Mutating a minibinder against a Levilactobacillus acetyltransferase

The target was an acetyltransferase from Levilactobacillus, possibly a single domain of it: MTEPAIFQRALAGQPIDVTREDYQEIPQTVQRTQELLKTFNQRDQTPEQRRVTLSQVVGYSVPESAEVNAPVHSDFGPHIFISDHVFVNQDVMFVDLGGIYLGEGALIGPRATLVTVNHLEGPAHRRDVQAKAIHIEKNAGLVRGRPFSQG

The starting design was this 73-residue minibinder: SRLTLTITVDFKGNEVTIRLSDDSEVFILSVEFKVDDDGREYVEVTIYWDGKDYTFEIPSEKEISEETYEIRN

Predicted complex (target, then binder):
């Protein structure tokens, strides 16, 4: 599926203009993400069901080698990029409009908060919110309770 | 318990890469972009290791900043 232009602008760190024709894609996506995460976060989901539902949130097939524990929270959804062997503990919050890239083997702790929206234009009192993509990378040698956890 | 942790921050335009190199299990709890009183950007990284949280401030005055920490617990 071709991503709306406003999403590409957000990934590039461009301002979000509420008057754009495609602005409505953002709240529509937020609503869809909230509905899917309600399902993802239910206690009766199997690991495969959760992976399928999360794949609908992010828009690609989440690797089988990744583990994302419920509950998970997001205020957008499609800009969470999950590589092989990523581990996300419970109650993690993604503010992912600007792009969150979890590199192979990244370990995200319980109740972690990853935020791509900030005020980097500093001292100007009329500074707008600016999105900045976050890439988290980790080296080989991670141990996940199995004898084979080598990168 | 002992940890050797290297945190690399690579600033490239509108994105940042946080690279952790460690000899133990280290979990990320937060990554925060901050600006000091002089307008200089830095990154505050909070991790969890061996029952404790640790927070590091890594300056981004250069395109690439790297800090190595030795932690005992």

Structures and binding effects here were all computed, and none was measured.

The site consisted of two stretches of target strand, T113 to V115 and A133 to E137, and nearby loops, including F87, L107 to G109, K138 and N139. The binder's second strand, N14 to L20, paired with the target from A133 to N139 through backbone hydrogen bonds. Its third strand bonded to L107, G109 and T113, and set hydrophobic side chains against the target. Each round was compared with the reference, the best design so far, which at first was the starting design.

In round 1, with I18T and E25V, predicted affinity fell. The binder's T18 kept the backbone bonds to the target's H135 and E137, loop position 25 hardly met the target in either form, and the binder's D22 lost its salt bridge to K138. Putting a polar threonine in place of isoleucine beside the target's I136 may have been costly, but the mutations were not tested separately.

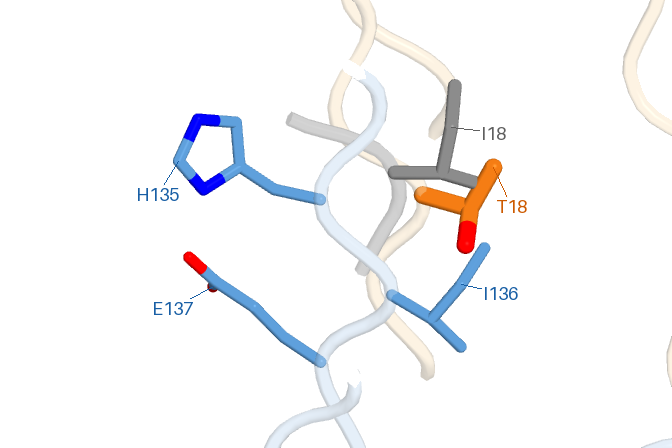
I18T is shown near the target's H135, I136 and E137, with the old side chain gray, the new one orange and target residues blue. Each close-up shows one of several predicted models, with close polar atoms joined by dashes; the discussion ignores those that don't recur across predictions.

The F27N variant of round 2 showed far poorer predicted binding. The binder's F27, on the third strand, had rested against the target's F87, L107 and G109, whereas asparagine reached only G109. The binder's F33 also lost touch with I134. A small polar amide was probably a poor partner for this greasy patch.

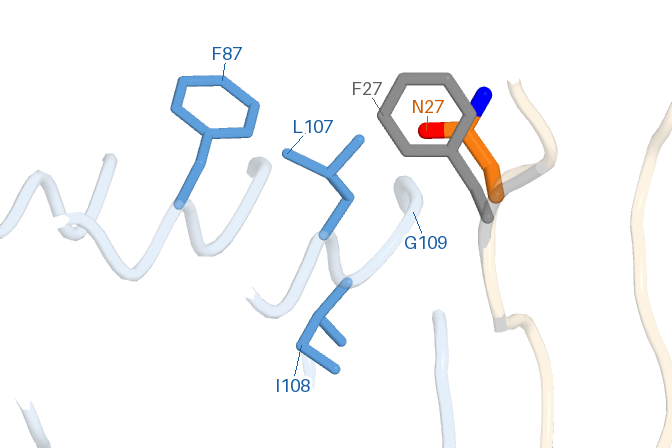
F27N is shown with the target's F87, L107, I108 and G109.

In a word, the prediction for round 3, D22S with F33W, was better. On the third strand, W33 kept phenylalanine's contacts with the target's K132 and I134, added hydrogen bonds to the backbone of K132 and A133, and paired its own backbone with V115. Tryptophan has a ring NH to donate, which phenylalanine lacks. In the loop, S22 gave up the salt bridge to K138. The new bonds made W33 a plausible contributor, though the gain belonged to the pair. This design became the reference.

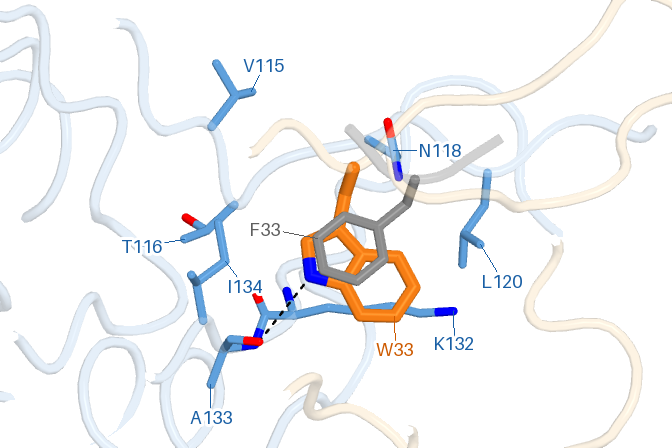
F33W is shown among target residues including V115, K132, A133 and I134.

Round 4 modeled F27W, which appeared to impair binding. The larger ring kept the target's F87, L107 and G109 and added I108. On the binder's second strand, however, N14 lost its bond to the target's G13, and V16 came away from I134. Extra bulk on one strand may have unsettled the other.

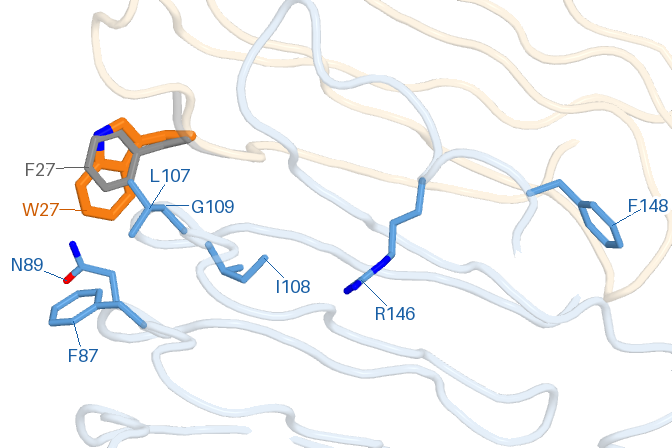
F27W is shown with target residues including F87, L107, I108 and G109.

Round 5 set F27W with W33F against the reference, and the computed outcome was negative for binding. The binder's W27 now reached the target's F148 too, but V16 again lost I134, and I18 lost I136. Restoring phenylalanine at 33 removed that position's hydrogen bonds and left only contact with K132. Tryptophan at 27 thus fared poorly with either ring at 33.

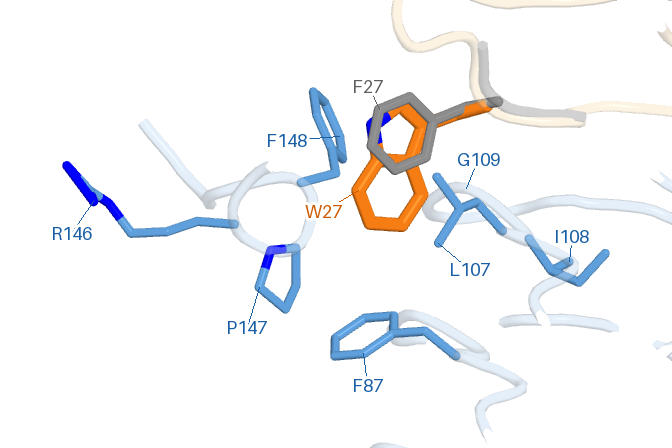
F27W is shown with target residues including F87, L107 and F148.

With S21P, in round 6, affinity was predicted to rise. The binder's S21, in the loop after the second strand, had touched and hydrogen-bonded to the target's N139, while proline merely grazed K138. Nearby, the backbone of the binder's S24 gained a bond to K138, although W33 lost its pairing with V115. Proline restricts the backbone, so it may have held the loop in a favorable shape. This design, retaining D22S and F33W, became the reference.

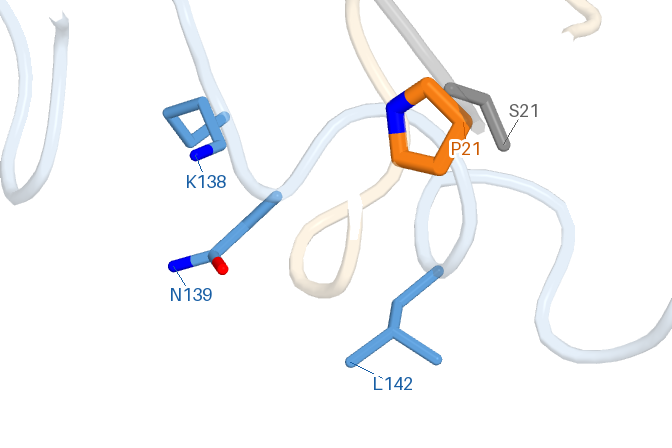
S21P is shown near the target's K138, N139 and L142.

The S24V variant of round 7 showed much poorer computed binding. The backbone bond from the binder's S24 to the target's K138 disappeared, and valine made no lasting contact. A side chain can influence a bond it does not itself make: valine branches close to the backbone and may have resisted the loop shape that serine allowed.

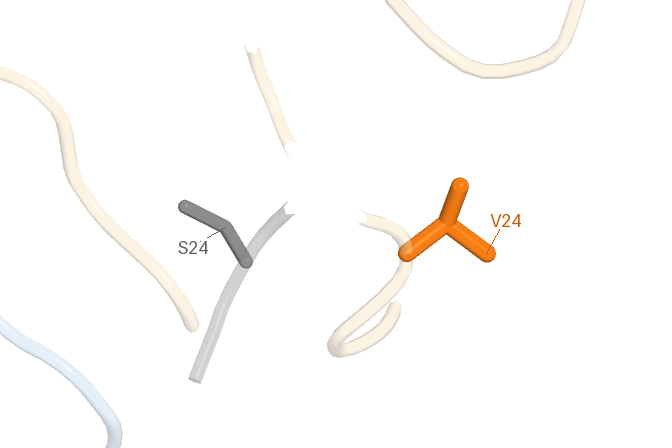
S24V is shown with the old binder laid onto the new pose and no target residue near enough to draw.

Round 8, V16S with E25A, could be summed up as far worse in the predictions. The binder's V16 had paired with the target's A133 and H135 and leaned on I134. Serine kept none of this, the binder sat differently, and N14 lost its bonds to G13 and K132. Position 25 only brushed L107 before and after. That cast suspicion on losing valine, which is hydrophobic and favors strands, though no variant isolated it.

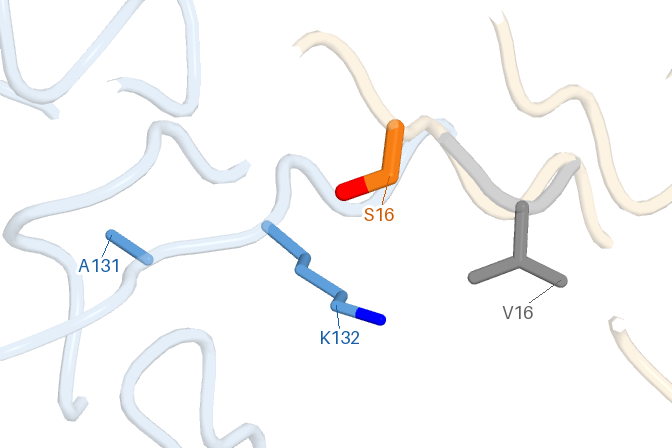
V16S is shown near the target's A131 and K132, with the old binder laid onto the new pose.

The mutations modeled in round 9 were N14D and I28V, and they appeared to weaken binding. At the start of the binder's second strand, D14 kept its backbone pairing with A133 but lost the hydrogen bonds to G13 and K132. Unlike asparagine, aspartate has no side-chain NH to donate. The shorter V28 kept isoleucine's contacts, including I108 and I136, although the binder's I18 lost I136. Either mutation could have contributed.

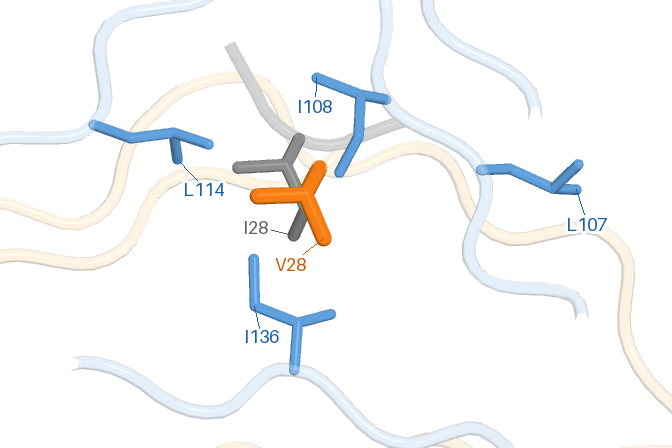
I28V is shown with the target's L107, I108, L114 and I136.

Computed against the reference, F27M in round 10 came out about level. Methionine touched only the target's G109, and the binder's W33 regained its pairing with V115. Asparagine had lost the same contacts with F87 and L107 and fared far worse, so contacts alone did not explain the difference. Position 27 seemed to suit a hydrophobic side chain smaller than tryptophan. The reference kept phenylalanine.

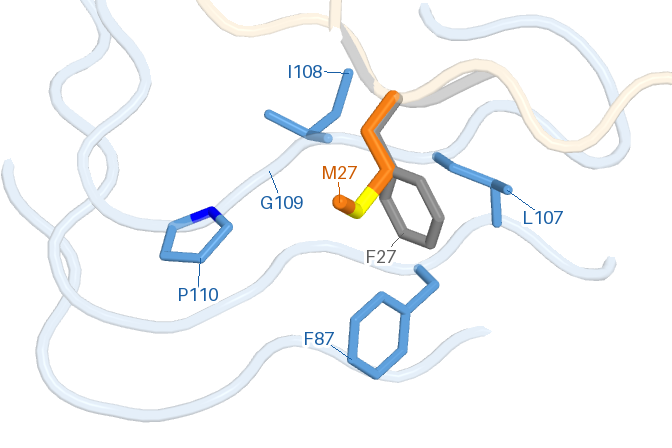
F27M is shown with the target's F87 and L107 to P110.

Given I18S and S24D in round 11, predicted affinity dropped sharply, and the binder could not be placed reliably on the target. In the reference, I18 had paired with the target's H135 and E137 and covered I136, while S24 bonded to K138. Both positions had featured in earlier setbacks, but without a trustworthy structure the cause remained open.

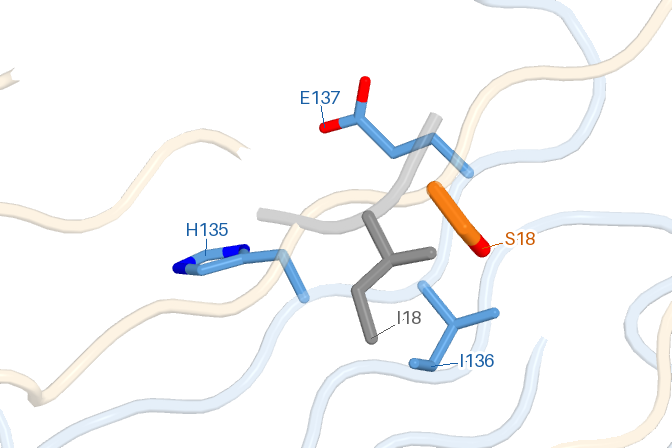
I18S is shown near the target's H135, I136 and E137, with the variant laid onto the earlier design's pose.

The L20I variant of round 12 showed poorer binding in the model. At the end of the binder's second strand, isoleucine kept the backbone bond to E137, added one to N139 and touched K138. At the other end, the binder's N14 lost its hydrogen bond to K132. Isoleucine's branch near the backbone may have fitted less well, but the local contacts gave no clear reason.

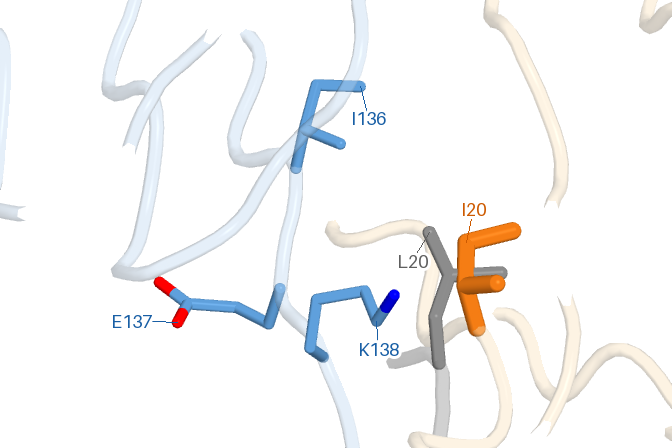
L20I is shown beside the target's I136, E137 and K138.

The computed verdict on round 13, E15D with E32R, was far worse. The binder's E15 had touched the target's A133 and hydrogen-bonded to H135, and the shorter aspartate held neither. R32 still lay against V115 despite the reversed charge. The binder settled in a new position, with its L3 and T4 meeting the target around K138 to A140, and N14 losing G13 and K132. Aspartate's shorter reach and weaker preference for strands offered a possible explanation.

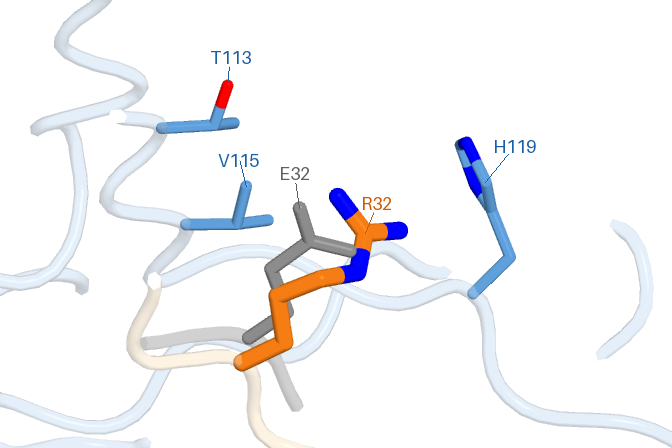
E32R is shown with the target's T113, V115 and H119.

Round 14 modeled S22D with F27W, and binding appeared to suffer badly. The binder's S22 had rested against N139, but the returning aspartate neither kept that contact nor recovered its old salt bridge to K138. W27 again added I108, while the binder moved and its N-terminal residues engaged the target. The loss exceeded that of F27W alone, hinting that aspartate suited this loop poorly, although the earlier test had lacked P21.

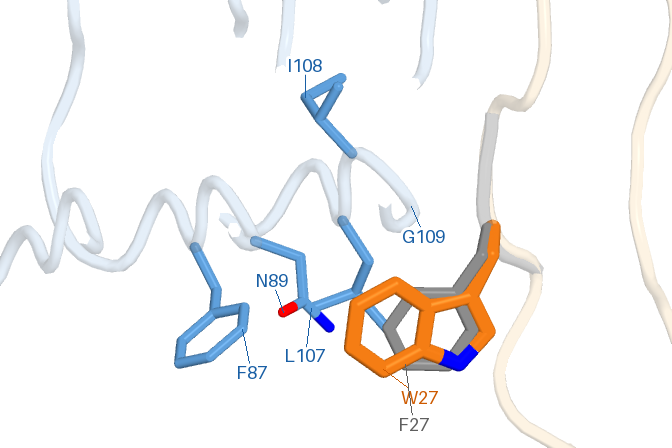
F27W is shown with the target's F87, N89 and L107 to G109.

For K34L in round 15, the computed comparison with the reference was strongly negative. This third-strand position only skimmed the target's N118, as lysine or leucine. Yet the binder was repositioned, with its T4 and T6 pairing with N139 and E137. Local contacts did not account for this. Perhaps the charged lysine had helped favor the original arrangement.

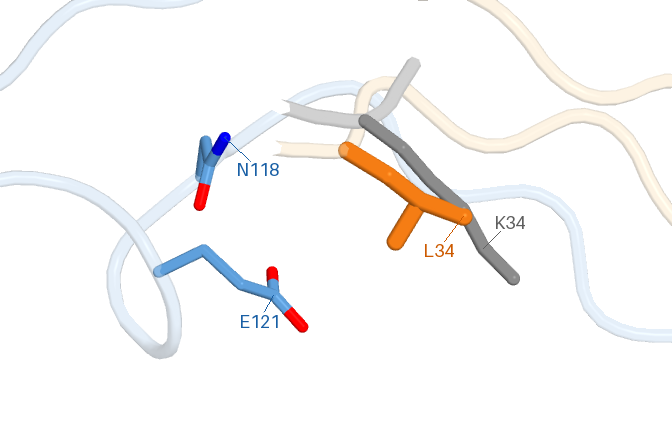
K34L is shown near the target's N118 and E121.

With E15D and L29Y in round 16, affinity was expected to fall steeply. On the third strand, Y29 preserved leucine's contact with the target's G109 and backbone bond to T113. D15 again lost A133 and H135, while its binder neighbors N14 and V16 lost contacts too. The recurrence pointed toward E15D, although it was never tried alone.

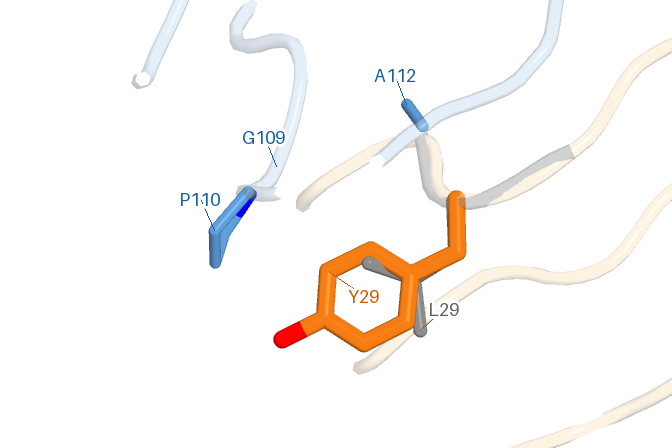
L29Y is shown with the target's G109, P110 and A112.

The L20M variant of round 17 showed essentially unchanged predicted binding, and the reference stayed. Like isoleucine, methionine kept the bond to the target's E137 and added contacts with K138 and N139. Their different outcomes suggested that side-chain shape mattered more than these contacts, since neither leucine nor methionine branches next to the backbone.

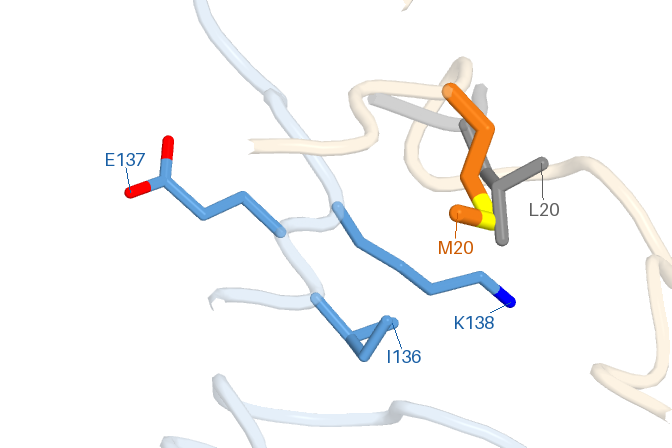
L20M is shown beside the target's I136, E137 and K138.

The best design overall came from round 6 and carried S21P, D22S and F33W. It was predicted to bind far better than the start, with a confidently modeled interface.

Its sequence was: SRLTLTITVDFKGNEVTIRLPSDSEVFILSVEWKVDDDGREYVEVTIYWDGKDYTFEIPSEKEISEETYEIRN

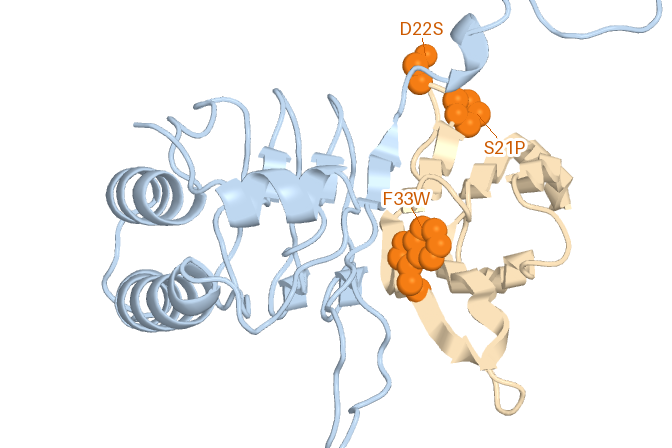
The final complex is shown with the target pale blue, the binder pale orange and side chains that differ from the start as orange spheres.

Taken together, the predictions favored a binder that paired its strands with both target strands and covered the hydrophobic residues along them. On the binder's second strand, they favored N14 bonding to G13 and K132, E15 reaching H135, and hydrophobic V16 and I18 against I134 and I136, though this evidence came from paired mutations. Position 20 accepted leucine or methionine, and the following loop did best with P21, S22 and S24. The third strand did best with phenylalanine or methionine at 27, tryptophan at 33 beside the target's K132 and A133, and lysine retained at 34.

The predictions disfavored asparagine or tryptophan at binder position 27, isoleucine at 20, valine at 24 and leucine at 34. Less certainly, they disfavored aspartate at 14, 15, 22 or 24 and small polar residues at 16 or 18. Extra contacts at a mutated residue were a poor guide to predicted binding, especially when the second strand lost contacts of its own.